The target is a tetratricopeptide repeat protein from Cyanophyceae.

Target sequence: ALAILQPINHREFEANSLGGLGNAYKSLGQYQEAIGFYQQSLEIAREIGYRLGEGMSLGGLGNAYYSLGQYQEAIGFYQQFLEIKREIGNRLVEGITWFNLGIALEKENRKLDAIGAFRNSRQLFQSMELDANVQMAENEIQRIEANSATPSHSNRNWLKNATNFLWRVVRAQFRQRG

Starting minibinder: MSVDDMTDEDEAELEEWLDRMEEAKRIMEIARRNGSGDSDKTLGDEFDRIEWLEQLDKNIKILEEFLEERRRRRRR

Structure prediction before any mutation:
């Protein structure tokens, strides 16, 4: 159908058009239709070696599946993006992808993996001096670590005293902010 | 392929693609102006929208120029 555009490198054109439609349907909240368009775009991008389009479609698929609550699928697409991240060469998009992977991993109760993903995101945002995004990643790390601090019953007294000191320092900071 | 090689069916298909891309662009522009409220979920939806809008703008311009040239050649 789009063969008439061959002198314009029509396969890349077609992939970008389909990916754009995917994003439009995602913006309408029509995630299943968005996935269909993104998948068509992804298939073409892979066929012709168009890594930028592949990465944009993988990110879109990850976000669409996340919005449907299909977190395992979202994780898979974010991980596929990260496998080709160097060929794309966009540190901002990589940082965003690590952050979104962290969010999806936490939804799957994979807390240590989520912290790792958030740390990678924080490092990239720090390298670009994006202070607000650094703080967002740091907040996610701190929230997960705070929720994980409940010790075993048999060791509770001594560990409780050590962690209570740290929590008193942290709570004092929060009360001062609030 | 040149403008002269295009059939009427080819032209109709390109017009349909143009209409779909313009509608996609309008949807994404409205979402961008309204500050689409997905900030409490995944990060980067605004960035993604901007990236795709750039690609759609390029494609729309290519198609508009191609179809305009065909219309010029058919006017006599």
């Amino acid at each position: 159908a789009l063969a008439i555009l061959q002198p314009i490198n029509h396969r890349e054109f077609e992939a970008n058009s389909l990916g754009g439609l995917g994003n439009a349907y995602k913006s309408l909240g029509q995630y299943q239709e968005a996935i269909g368009f993104y998948q068509q775009s992804l298939e073409i991008a892979r066929e012709i070696g168009y890594r930028l389009g592949e990465g944009m479609s993988l990110g879109g698929l990850g976000n669409a599946y996340y919005s449907l609550g299909q977190y395992q699928e979202a994780i898979g697409f974010y991980q596929q993006f990260l496998e080709i991240k160097r060929e794309i060469g966009n540190r901002l998009v990589e940082g965003i992808t690590w952050f979104n992977l962290g969010i999806a991993l936490e939804k799957e109760n994979r807390k240590l993996d989520a912290i790792g993903a958030f740390r990678n995101s924080r490092q990239l945002f720090q390298s670009m001096e994006l202070d607000a995004n650094v703080q967002m990643a740091e907040n996610e790390i701190q929230r997960i670590e705070a929720n994980s601090a409940t010790p075993s019953h048999s060791n509770r007294n001594w560990l409780k005293n050590a962690t209570n000191f740290l929590w008193r320092v942290v709570r004092a900071q929060f009360r001062q902010r609030g | 392929m040149s403008v002269d090689d295009m059939t009427d069916e080819d032209e109709a298909e390109l017009e349909e693609w143009l209409d779909r891309m313009e509608e996609a662009k309008r949807i994404m522009e409205i979402a961008r102006r309204n500050g689409s409220g997905d900030s409490d979920k995944t990060l980067g939806d605004e960035f993604d929208r901007i990236e795709w809008l750039e690609q759609l703008d390029k494609n729309i311009k290519i198609l508009e120029e191609f179809l305009e040239e065909r219309r010029r050649r058919r006017r006599r």

All structures and outcomes here come from computation, and none has been measured in an experiment.

The first variant makes the binder replacements F47W and L63R, both in helix 2. F47 rests against target L92 and V93, while L63 only grazes target L5 and F13. It would seem that the pair leaves predicted affinity about where it was, so neither is kept. W47 trades target V93 for I96, suggesting that this hydrophobic patch accepts a larger ring without rewarding it. R63 finds no steady partner.

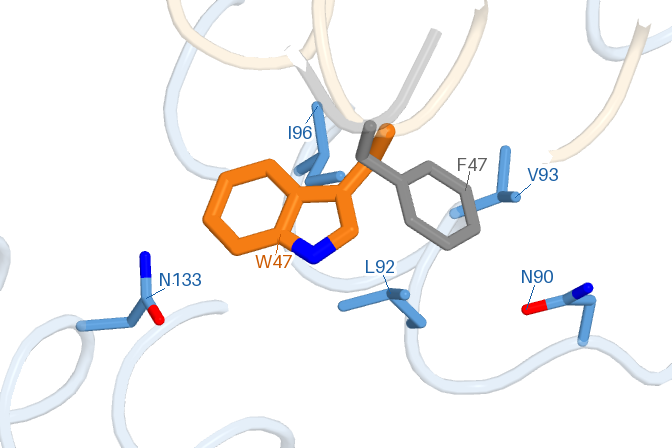
F47W near target L92, V93 and I96, with the old side chain gray, the new one orange and target residues blue. In every panel, a dashed line is a polar contact in that particular model; the description keeps to bonds found in a majority of the models.

Next come E13A in helix 1 and D45Y in helix 2. Binder E13 brushes target A1 and L2, and D45 forms a salt bridge with target K26. This variant and the starting design are predicted to bind about equally, so the start stays. Neither new residue holds a contact, but binder D48 takes over the bridge to K26, which may offset the loss.

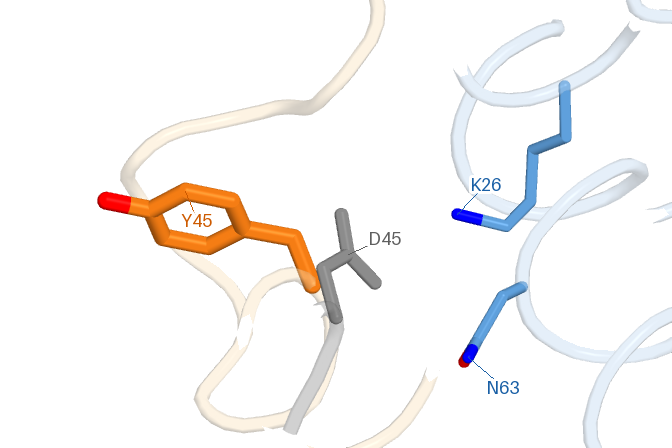
D45Y with target K26 and N63.

K41Q changes a lysine in the binder's central loop that lightly touches target Y66. In terms of predicted binding, it is an improvement, and this becomes the best design so far. Q41 only skims target Y31, S67 and L159, but its neighbor T42 gains a hydrogen bond to target N63. Removing the charge may let the loop settle better.

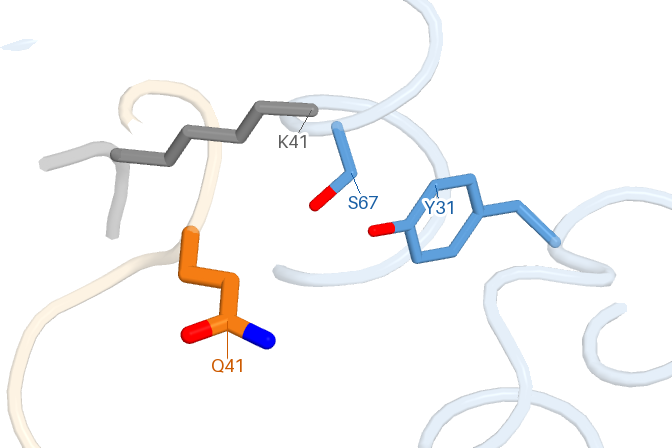
K41Q near target Y31 and S67, with the old binder overlaid on the new pose.

A31L in helix 1 is paired with L43G in the loop. A31 grazes target S27, while L43 lies against target I96, F99, M136, A162 and L166, its backbone hydrogen-bonded to N100. Predicted affinity comes out lower, and both are dropped. L31 meets target S27 and L28, but G43 makes only glancing contacts and the binder shifts. Stripping the side chain from a hydrophobic site is the likely cost, though it isn't tested alone.

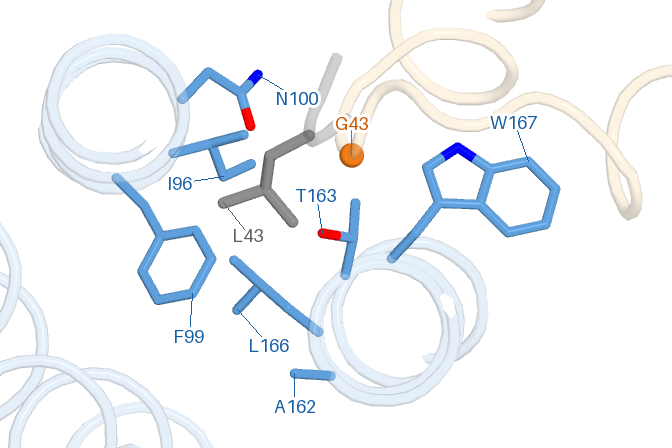
L43G among target I96, F99, N100, A162 and L166.

S36Q and S39Q lengthen two loop serines. S36 has no stable contact, and S39 just reaches target R156. Against the best design so far, this variant is expected to bind more weakly, so the serines stay. Q36 still has no partner and Q39 brushes target Y31. The contacts don't explain the decline.

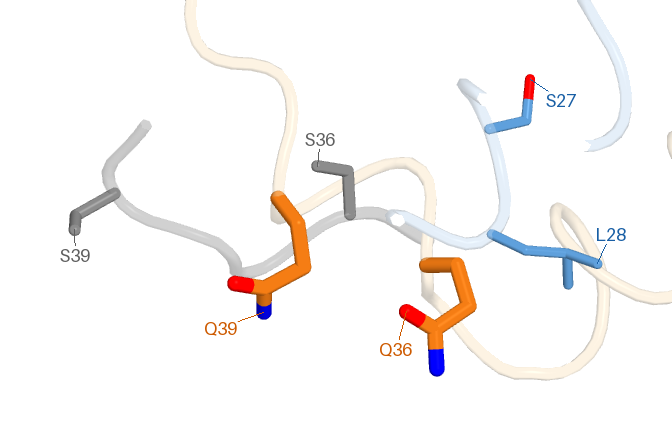
S39Q and S36Q with target S27 and L28, the old binder overlaid on the new pose.

W52L replaces a helix 2 tryptophan lying across target N16, G19, G20, N23, Y38 and M56. For predicted binding, this is a large step backward, and W52 stays. The variant can't be placed reliably on the target, so there are no new contacts to read. Glycines leave a hollow on a helix surface, which the broad indole probably fills much better than leucine can.

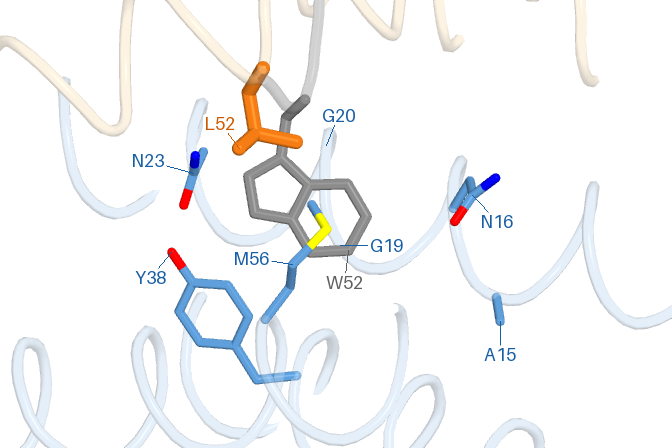
W52L with target N16, G19, G20, N23, Y38 and M56.

F47L and E54W both sit in helix 2, where F47 contacts target L92, V93 and V170 and E54 skims target F174. It would seem that modelled affinity hardly moves, and neither is adopted. L47 retains L92 and V170 but loses V93, while W54 settles against F174. A small loss and gain may cancel, or both may matter little.

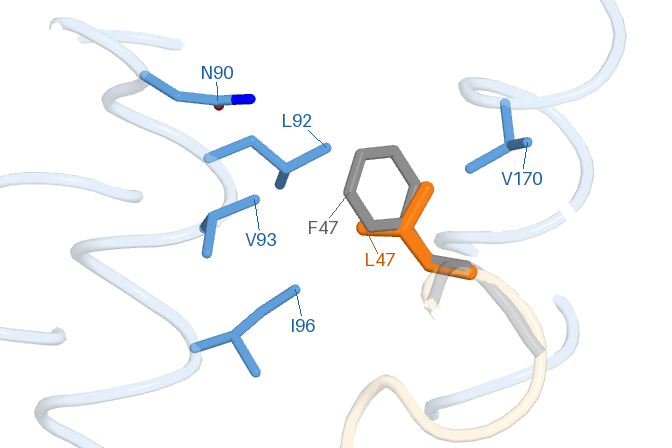
F47L near target L92, V93, I96 and V170.

Another variant combines T42L with F47M. Loop residue T42 touches target Y66 and hydrogen-bonds to N63, while F47 occupies the same hydrophobic patch as before. The computed result is weaker binding than the best design so far, so both are discarded. L42 additionally reaches target N100 and I103 but loses the hydrogen bond, and M47 swaps target V93 for I96. Leucine may be too bulky among these polar residues, although methionine could share the blame.

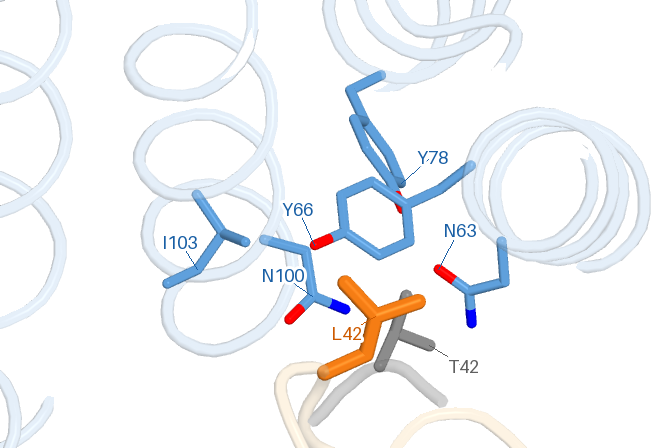
T42L with target N63, Y66, Y78, N100 and I103.

T42P and L43F change that same threonine and the leucine beside it, which sits on the target's I96, F99 and M136 patch. In predicted binding, this is neither a gain nor a loss, and it isn't carried forward. P42 stays against target N63 and Y66 without the hydrogen bond, so that bond looks dispensable here. F43 keeps the patch and the backbone bond to target N100, and also reaches F125.

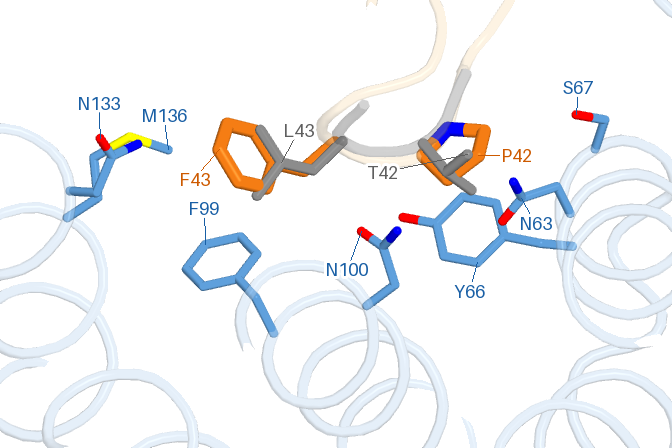
L43F and T42P near target N63, Y66, F99, N100 and M136.

S2T, near the binder's N-terminus, comes with N59D in helix 2. S2 has no steady partner, while N59 leans on target F13 and hydrogen-bonds to its backbone and to target S17. The pair appears to raise predicted affinity, and both are kept. T2 contacts target P7, and D59 stays on F13 while bonding to target N16. Binder R20 now bonds to S17, and binder M1 pairs backbones with target I8. This rearranged network may explain the gain, but neither replacement can be credited alone.

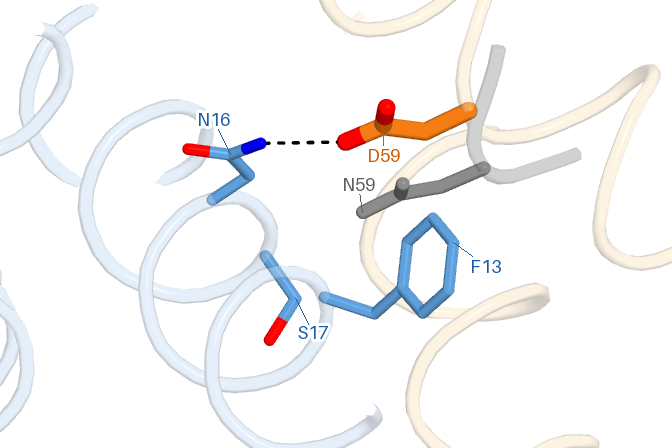
N59D with target F13, N16 and S17.

D40N changes a loop residue with no lasting contact, and L56K a helix 2 residue resting on target N16. Compared with the best design so far, the variant is predicted to bind far more weakly and is rejected. N40 gains contacts with target Y31 and S67, but K56 holds none, and binder R20 loses its bond to target S17. A charge in the leucine's place is a plausible cause, though the loop change could contribute.

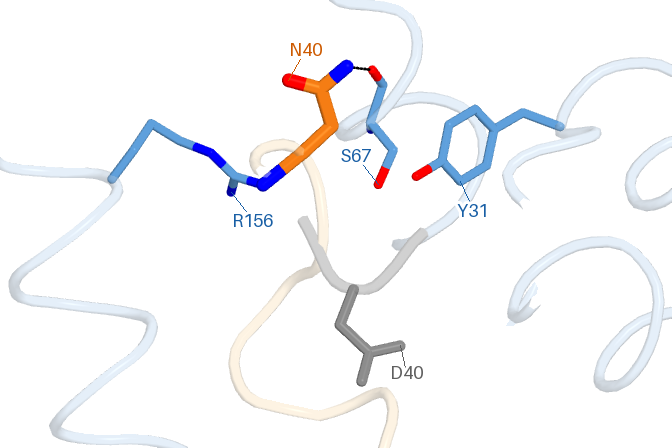
D40N near target Y31, S67 and R156, with the old binder overlaid on the new pose.

Q41Y revisits the loop glutamine, which by now lies against target Y66 and S67. In terms of modelled binding it is about even, so Q41 stays. Y41 only grazes target L159, while binder E51 gains a salt bridge with target K85, perhaps compensating.

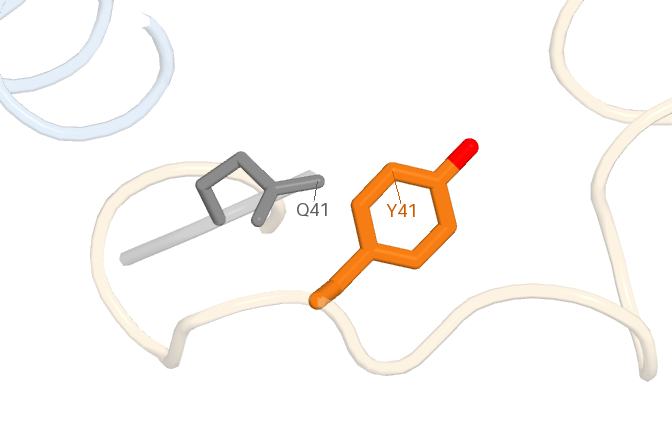
Q41Y with the old binder overlaid on the new pose and no target residue close enough to draw.

E13D and M28I are both in helix 1. E13 brushes target H10, and M28 sits against target N23 and A24. It would seem that they leave predicted affinity higher, and both join the best design so far. D13 has no steady contact, I28 keeps the methionine's partners, and binder L43 regains target I96. The less flexible isoleucine may fit more economically, but the contacts don't settle which replacement helps.

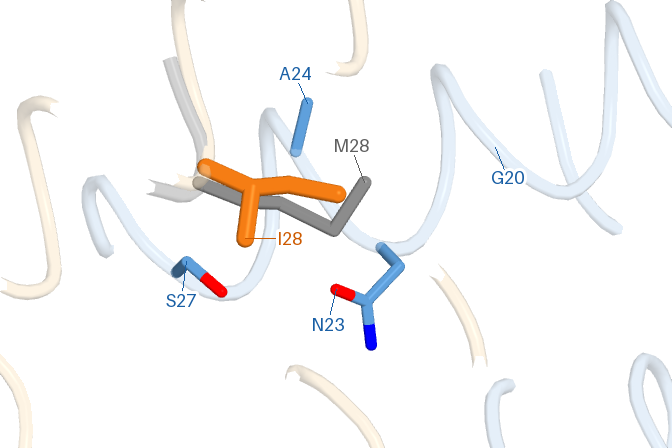
M28I with target G20, N23, A24 and S27.

W17I in helix 1 is tried with R49H in helix 2. W17 covers target H10, F13 and E14, while R49 touches target S27 and lies near the similarly charged K26. This variant is expected to bind more weakly than the best design so far and is set aside. H49 hydrogen-bonds to K26, but I17 loses H10 and binder Q41 and T42 lose contacts. Giving up the broad ring may outweigh any relief of charge repulsion.

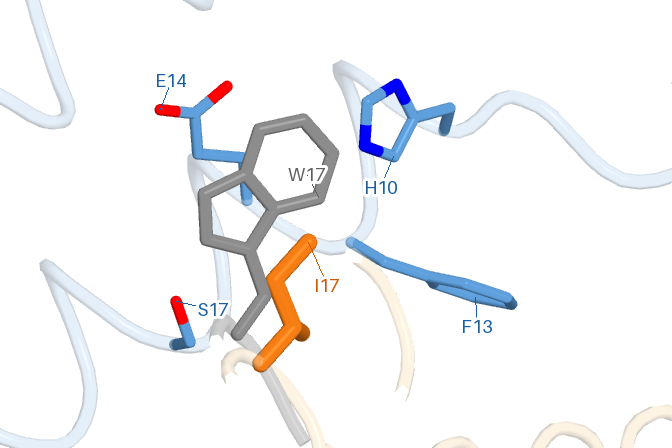
W17I near target H10, F13, E14 and S17.

L43M alters the loop leucine on target I96, F99 and M136, and E69D shortens a helix 2 residue touching target L5. Predicted binding neither gains nor loses, so neither is kept. D69 lets go of L5. M43 retains the leucine's contacts and adds target F125, consistent with a site that accepts various large hydrophobic side chains.

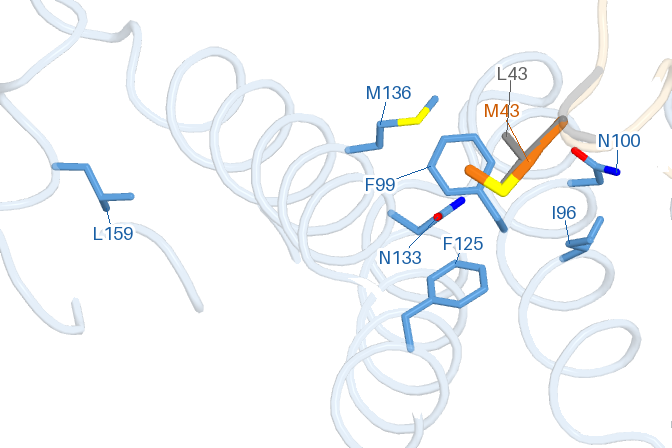
L43M among target I96, F99, N100, F125 and M136.

F66M and E69L sit late in helix 2, where F66 contacts target I8 and E69 target L5. Computed affinity seems to stay where it was, and the design is left unchanged. M66 just skims target F13, L69 has no stable partner, and binder M1 loses its hold on I8. These peripheral contacts probably contribute little.

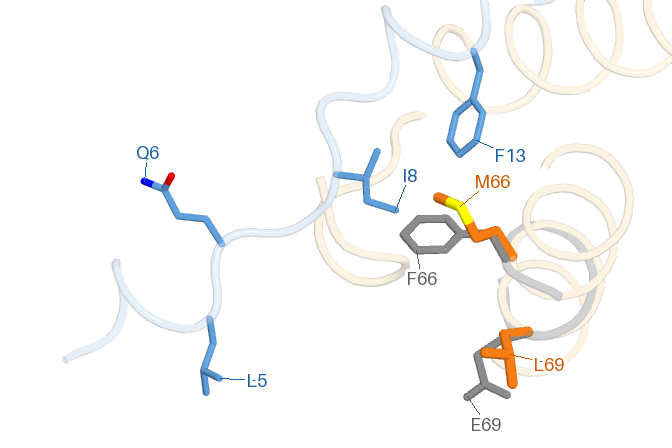
F66M and E69L with target L5, Q6, I8 and F13.

A24Y replaces a helix 1 alanine facing target G20 and L21. Versus the best design so far, the variant is predicted to bind far more weakly, so A24 stays. Y24 lies on target S17 and L21, while binder M1 and T2 lose contacts with target P7, I8 and H10. The ring probably can't fit where the helices approach so closely, forcing the binder to reseat.

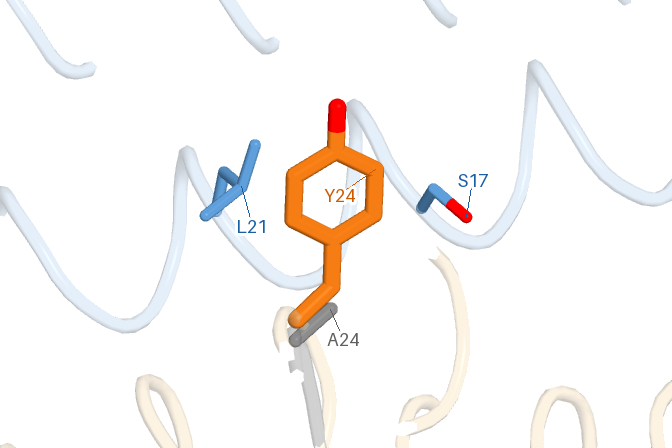
A24Y near target S17 and L21, with the old binder overlaid on the new pose.

The best design overall carries S2T, E13D, M28I, K41Q and N59D. It is predicted to bind far better than the start, with a confidently modelled interface.

Final sequence: MTVDDMTDEDEADLEEWLDRMEEAKRIIEIARRNGSGDSDQTLGDEFDRIEWLEQLDKDIKILEEFLEERRRRRRR

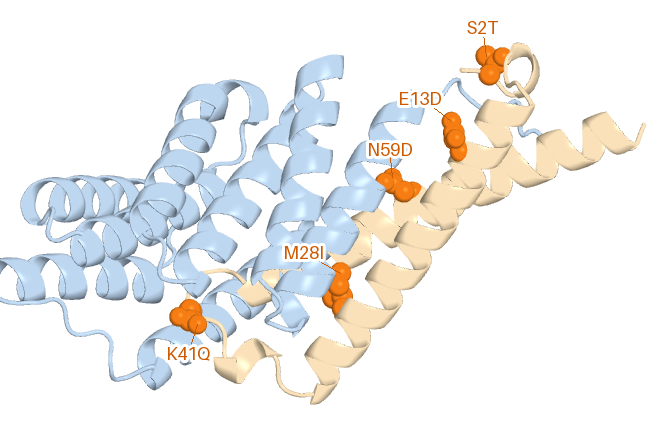
The final complex, with the target pale blue, the binder pale orange and changed side chains as orange spheres.

For this target, the predictions favor a broad aromatic at binder position 52, over target G19 and G20, and a small residue at binder position 24. Single replacements support both, as well as glutamine over lysine at 41, where tyrosine does about as well as glutamine. Paired replacements suggest a large hydrophobic residue at 43 (leucine, methionine or phenylalanine) against target F99 and M136, another at 47 against target L92, and keeping binder W17 and L56. Binder T2 with D59, and D13 with I28, are favored as pairs.

The predictions argue most clearly against leucine at binder position 52 and tyrosine at 24. With less certainty about the individual cause, they also disfavor glycine at 43, lysine at 56, isoleucine at 17, leucine at 42 and glutamines at 36 and 39.